# Fitting a nanobody to the strands and loops of a STAS domain

The surface covered by this nanobody was a patch of beta strands and neighbouring loops on a STAS domain-containing protein from Mycobacteriaceae. It mixed valines and prolines with a tryptophan, a histidine and several arginines.

Target sequence: MTAVHYADRLRPVRSIETTVVDCAGARVSAHIRGPATVLVVEGDIDICNADRLIAAIRRLNQPGTPFVLDLRAVDFMAVSGFRELLAFADECNQGRVAWHVVAGSALRPLLKVFADHHLPVVGLTGAAAGSG

Starting nanobody: QVQLQESGGGLVQAGGSLRLSCAVSGITSNNYILYWYRQAPGKQRELVAIIDSGGYTNYADSAKGRFTISRDNTKNTVYLQMDNLKPEDTAVYYCNALYGVDFYWGQGTQVTVSS

Co-folded model of the target and the binder:
């Protein structure tokens, strides 16, 4: 890997956007941020679209590249969607990829209910540390 | 606010060892990715090592077998143990953290390896 200055690699204007619209409507977009990719998910995640949404995330995730899954714009997440996310997380944790999840209001209640999850959840500046 | 403070740099003879520390404040969890970078005089900044919250590590080829990245979650500190140092390792070493969607940089610590 060629060493670069952080500012030279950060490109907030360019993004690759893939919309996975199922019965509930959701969208994934990729934003390159220096050594990592930020995958932003918007909309709802339910049984009708969870597998397609996770497949889109896999397609946008470059092998060996650290990534952030930003779920702050997810309005609703069904338990079935959360289970698909956990399965994806197990794959990532075993596959030598560095990654985080940024939780939003839809994900946080599920984290409390399923306290034994293995999601690498991060908080934002000023947010209380969320267990789990 | 998130702040990173490197320490542990200095002057060392070739073949010697140093341990760099990156103290992370302003984050109450250990859910961040931490990178060590270095920049030698006249060269571009290069990645040295990565550690994530789950303990995954990866190293640049130049660091493999000689450097070890680790973290102490009770102190919210990430370390870079550097063994068998060579003059080519002379550089300013920076820690860099990805937390949420933002990157945070330390100020750097100088490592000088004399022959």

All structures and outcomes here were predicted rather than measured, so real binding may differ. At each step, a script made one or two replacements in the parent sequence, the best nanobody up to that point.

## Serine 29 to threonine

Changing serine 29 to threonine improved the modelled interface, and the replacement was kept. The starting nanobody could not be placed reliably on the target. This one could, although Thr29, in the binding loop CDR1, made no consistent contact that would explain the gain.

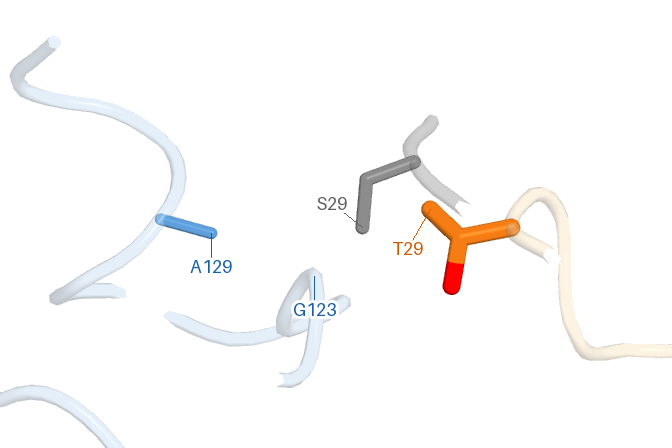
Serine 29 to threonine, with the old side chain in gray, the new in orange, and target Gly123 and Ala129 in blue. In every panel, a dashed line is a polar contact in that particular model; the text counts only contacts that most of the models share.

## Isoleucine 33 to methionine, glycine 100 to phenylalanine

Together, isoleucine 33 to methionine and glycine 100 to phenylalanine were predicted to diminish binding greatly. Ile33 in CDR1 had rested against target Ala98 and Trp99, while the backbone of Gly100 in CDR3 hydrogen-bonded to target His100. The variant had no reliable placement, and neither replacement could be blamed individually.

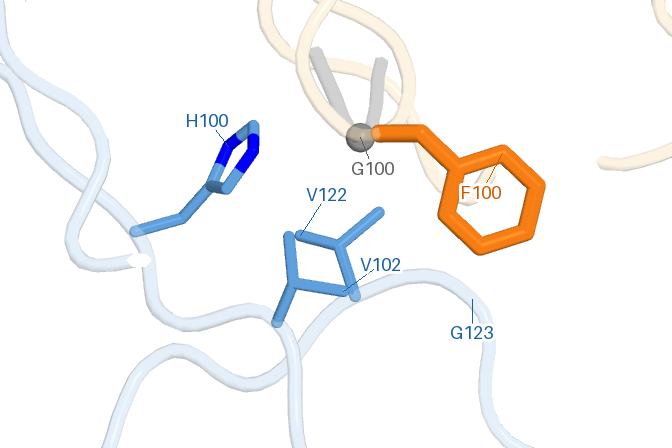
Glycine 100 to phenylalanine, with target His100, Val102, Val122 and Gly123.

## Tyrosine 35 to valine

With tyrosine 35 changed to valine, the modelled interface deteriorated sharply. The CDR1 ring had lain against target Pro35 and Pro66, and without it the nanobody's position became uncertain. Aromatic faces pair well with prolines, and valine was probably too short to substitute.

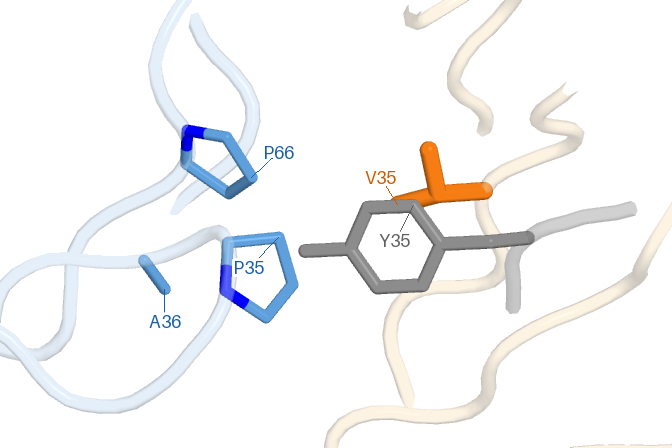
Tyrosine 35 to valine, with target Pro35, Ala36 and Pro66.

## Aspartate 102 to tyrosine

Switching aspartate 102 to tyrosine strongly diminished predicted binding. Asp102 in CDR3 had only grazed target Arg33, yet the variant had no dependable binding orientation. A negative charge near that arginine may have mattered more than the light contact suggested.

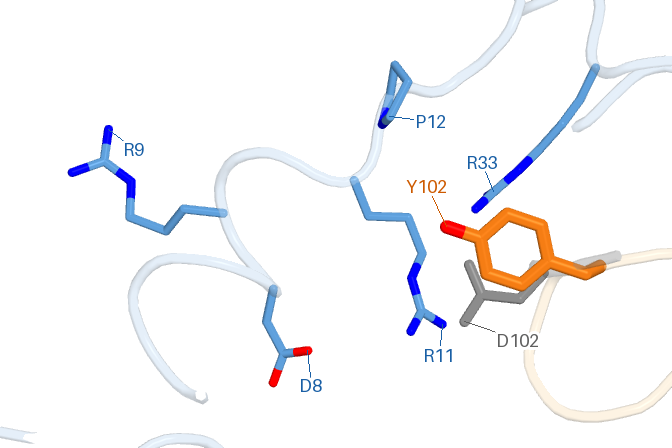
Aspartate 102 to tyrosine, with target Asp8, Arg9, Arg11, Pro12 and Arg33.

## Threonine 29 to aspartate, aspartate 52 to alanine

Together, threonine 29 to aspartate and aspartate 52 to alanine were predicted to boost binding greatly, and both entered the parent sequence. Unlike threonine, Asp29 hydrogen-bonded to the backbone of target Gly123. In CDR2, Ala52 touched target Ala98 as aspartate had, but without setting a charge beside a methyl group.

The nanobody also shifted. Its Leu98 left target His100, its Asn31 backbone hydrogen-bonded to that histidine, and its Ile33 reached target Pro66 and His100. Either replacement, or both, could have driven the gain.

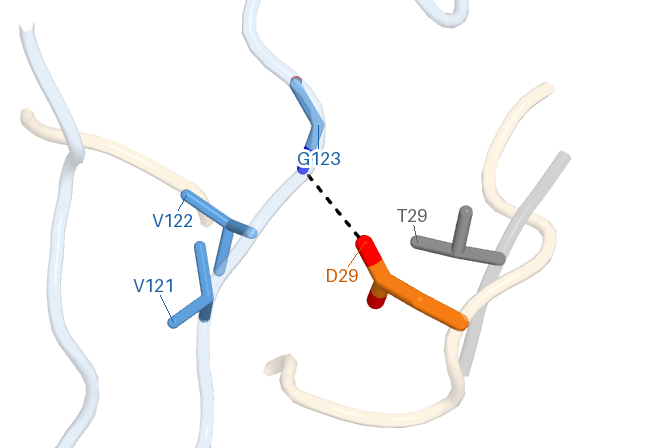
Threonine 29 to aspartate, with target Val121, Val122 and Gly123.

## Tyrosine 99 to arginine

The modelled interface deteriorated on changing tyrosine 99 to arginine in CDR3. Arginine preserved the contact with target Val122 but lost tyrosine's hydrogen bond to the backbone of target Gly123. The nanobody moved, and its Asn31, Ile33 and Tyr35 also lost contacts, suggesting that the ring had helped seat CDR1.

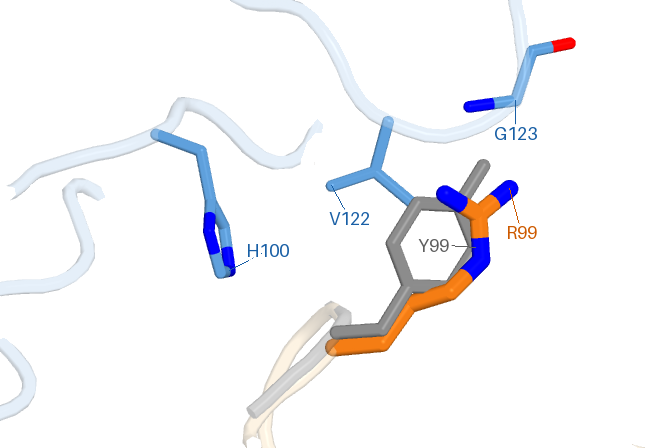
Tyrosine 99 to arginine, with target His100, Val122 and Gly123.

## Tyrosine 99 to asparagine

Changing tyrosine 99 to asparagine diminished predicted binding severely. Asn99 merely brushed target His100 and Val122, and contacts gained elsewhere as the nanobody shifted did not compensate. Covering target Val122 seemed to require a large side chain, which would explain why arginine had cost less.

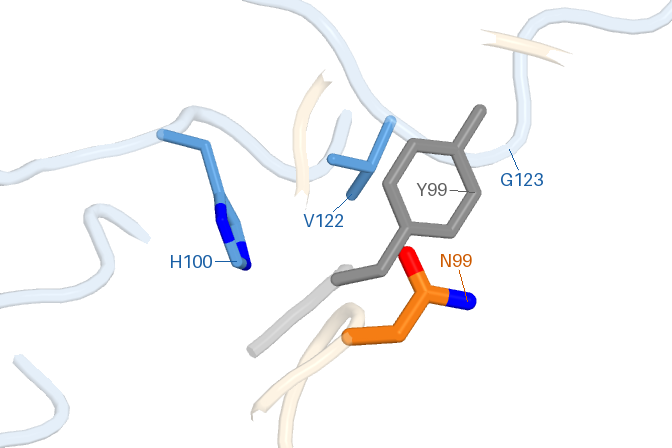
Tyrosine 99 to asparagine, with target His100, Val122 and Gly123.

## Leucine 98 to isoleucine

Turning leucine 98 to isoleucine made the modelled interface deteriorate. This CDR3 residue traded target Val68 for target His100, while the nanobody moved and its Tyr37 met target Pro35. The two side chains are equal in size, so the position of the branch probably mattered.

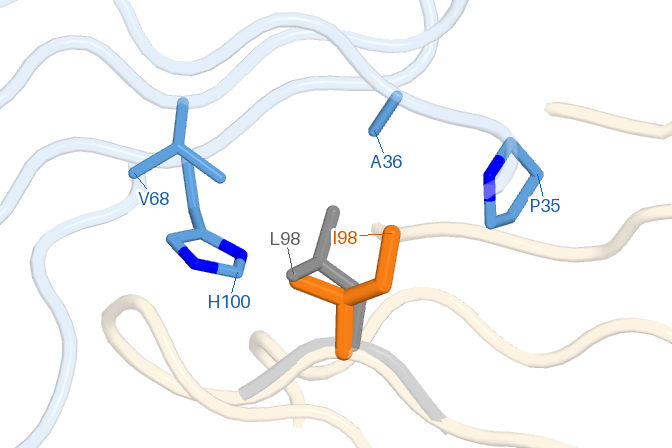
Leucine 98 to isoleucine, with the old binder overlaid on the new pose beside target Pro35, Ala36, Val68 and His100.

## Aspartate 29 to serine, phenylalanine 103 to histidine

Pairing aspartate 29 to serine with phenylalanine 103 to histidine greatly diminished expected binding. Ser29 lost the hydrogen bond to target Gly123. In CDR3, His103 stayed against target Arg33 and hydrogen-bonded to its backbone, but gave up phenylalanine's contact with target Pro35. This step alone could not separate the two losses.

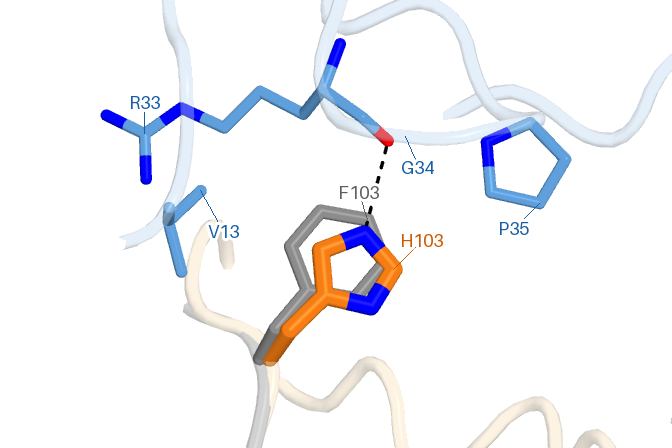
Phenylalanine 103 to histidine, with the old binder overlaid on the new pose beside target Val13, Arg33, Gly34 and Pro35.

## Glycine 100 to aspartate

With glycine 100 changed to aspartate, the modelled interface deteriorated badly. Asp100 kept the backbone hydrogen bond to target His100, touched target Val102 and even formed a salt bridge with target Arg72. Elsewhere, the nanobody's Asn31 and Val101 gained contacts while its Ile33 lost some. Stripping water from a charge beside a valine may have cost more than the salt bridge returned.

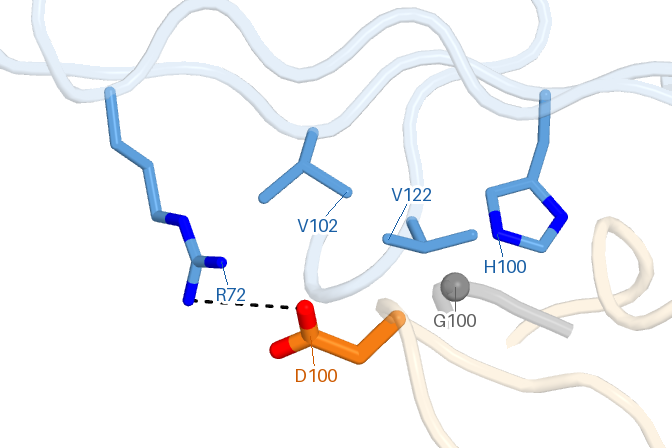
Glycine 100 to aspartate, with target Arg72, His100, Val102 and Val122.

## Aspartate 29 to serine

On its own, aspartate 29 to serine was predicted to diminish binding. The hydrogen bond to target Gly123 disappeared and the nanobody shifted, supporting a role for aspartate's longer, charged side chain. The setback was smaller than when His103 accompanied it, so that histidine had probably done harm too.

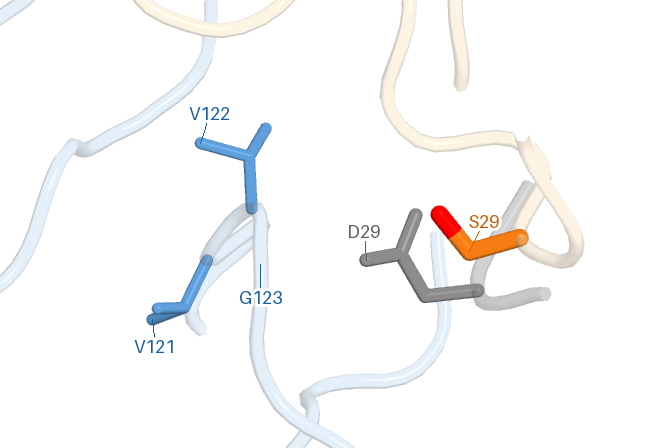
Aspartate 29 to serine, with target Val121, Val122 and Gly123.

## Glycine 100 to phenylalanine

On its own, glycine 100 to phenylalanine was predicted to boost binding, and it joined the parent sequence. The backbone hydrogen bond to target His100 survived, and the ring spread over target Val102, Val122 and Gly123, a largely nonpolar patch that plausibly suited it.

As the nanobody resettled, its Asp29, Asn31 and Val101 gained contacts with target Val122, Val121 and Val38 respectively, while its Ile33 left target Pro66 and His100. The result cast suspicion on Met33 in the earlier pairing, although the parent sequence had since changed.

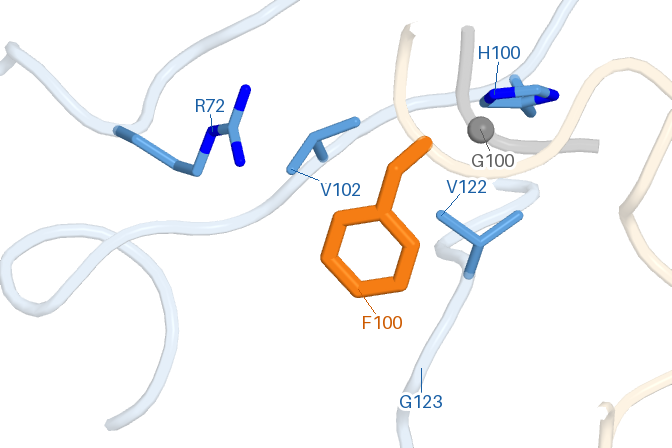
Glycine 100 to phenylalanine, with target Arg72, His100, Val102, Val122 and Gly123.

## Aspartate 29 to serine, asparagine 58 to glycine

Combining aspartate 29 to serine with asparagine 58 to glycine made the modelled interface deteriorate steeply. Ser29 lost hold of target Val122 and Gly123 and only skimmed target Val121. Position 58 in CDR2 had no lasting target contact before or after, so the contacts could not explain any added cost from glycine.

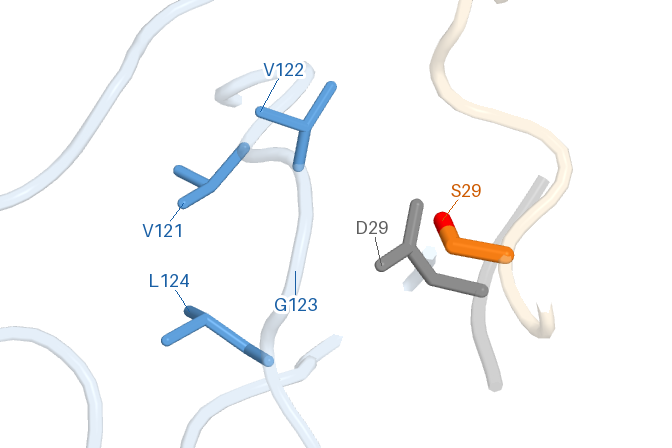
Aspartate 29 to serine, with target Val121, Val122, Gly123 and Leu124.

## Threonine 57 to proline

Changing threonine 57 to proline diminished computed binding. A faint contact with target Arg96 vanished and the nanobody moved, parting its Tyr56 from target Val97 and loosening CDR1's hold on target Pro120 and Val122. Proline restricts the backbone and may have distorted CDR2.

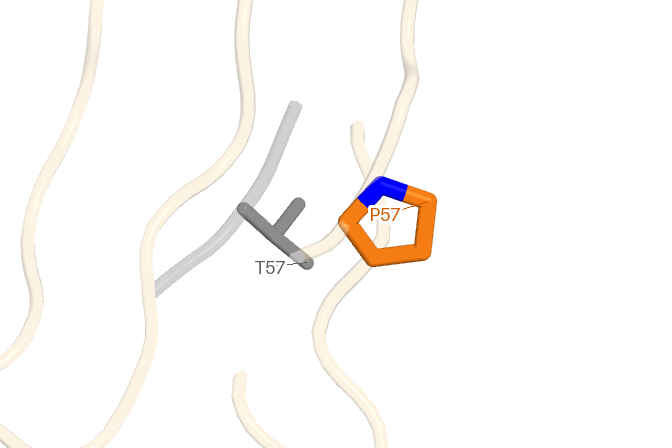
Threonine 57 to proline, with no target residue near enough to draw.

## Aspartate 29 to asparagine, isoleucine 50 to tyrosine

After aspartate 29 to asparagine and isoleucine 50 to tyrosine, the modelled interface deteriorated. Ile50 in CDR2 had scarcely reached target Pro66, whereas Tyr50 pressed against target Pro66 and Ala98 and hydrogen-bonded to the backbone of target Gly64.

However, Asn29 made only glancing contacts, the nanobody's Tyr56 left target Val97 and Ala98, and its Asp102 lost a salt bridge with target Arg33. These losses apparently outweighed the local gain, though neither replacement was tested alone.

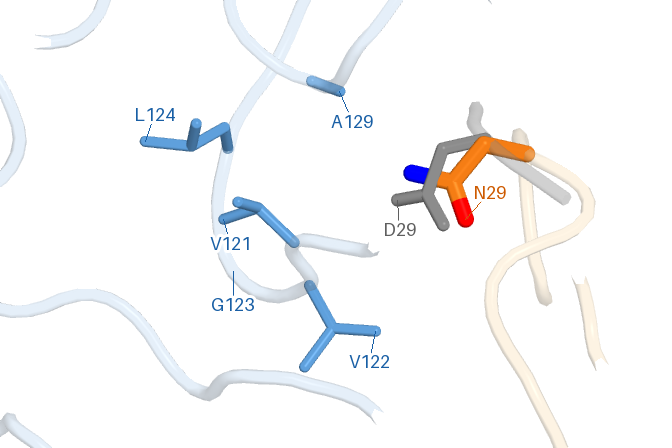
Aspartate 29 to asparagine, with target Val121, Val122, Gly123, Leu124 and Ala129.

## Phenylalanine 100 to leucine

Switching phenylalanine 100 to leucine was predicted to diminish binding. Leucine retained the backbone hydrogen bond and touched target Val102 and Val122, but missed target Gly123. The nanobody's Asn31 also stopped nestling against target Val121. The broader ring seemed to fill this site better.

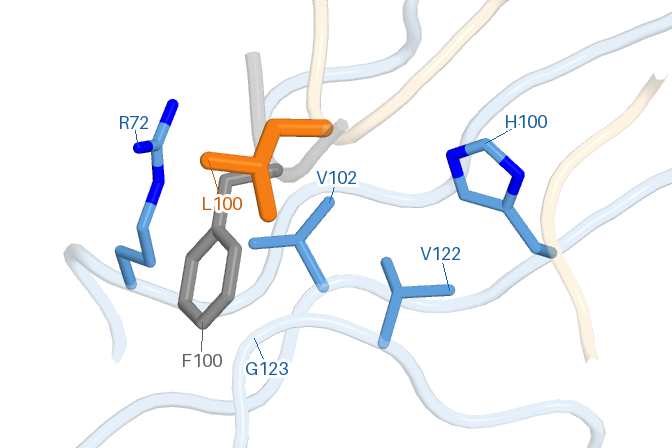
Phenylalanine 100 to leucine, with target Arg72, His100, Val102, Val122 and Gly123.

## What this target wants from a binder

The best design carried serine 29 to aspartate, aspartate 52 to alanine and glycine 100 to phenylalanine. Its interface was confidently modelled and greatly improved over the start.

Final nanobody: QVQLQESGGGLVQAGGSLRLSCAVSGITDNNYILYWYRQAPGKQRELVAIIASGGYTNYADSAKGRFTISRDNTKNTVYLQMDNLKPEDTAVYYCNALYFVDFYWGQGTQVTVSS

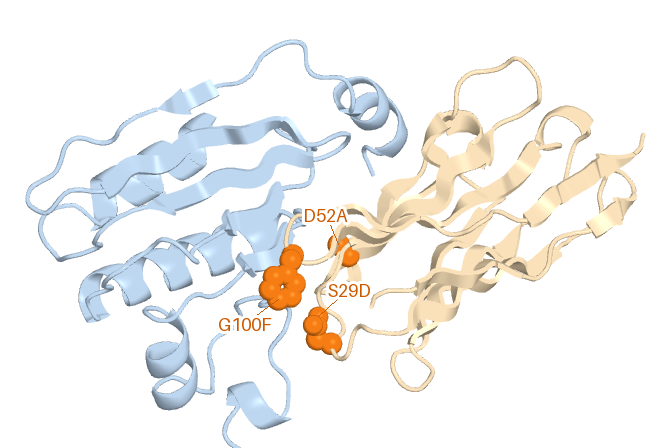
The whole final complex, with the target in pale blue, the binder in pale orange and side chains that differ from the start as orange spheres.

In CDR3, the predictions favored large hydrophobic or aromatic side chains over the target's valines: Leu98 against target Val68, Tyr99 against target Val122, and Phe100 across target Val102 and Val122. Beside them, acidic Asp102 paired with target Arg33, and Phe103 covered target Arg33 and Pro35. The loop's backbone added hydrogen bonds to target His100 and Arg33.

In CDR1, they favored aspartate at 29 for the backbone of target Gly123 and an aromatic ring at 35 for the target's prolines, with Asn31 and Ile33 in support. In CDR2, small, neutral Ala52 sat with Ser53, Gly55 and Tyr56 along target Arg96 to Trp99, though its own contribution was never isolated.

The predictions argued against shrinking Tyr35 or Tyr99, removing the acids at 29 and 102, placing an acid at 100, moving the branch at 98 or putting proline at 57. New hydrogen bonds and salt bridges were not enough by themselves, since several appeared in designs expected to bind less well.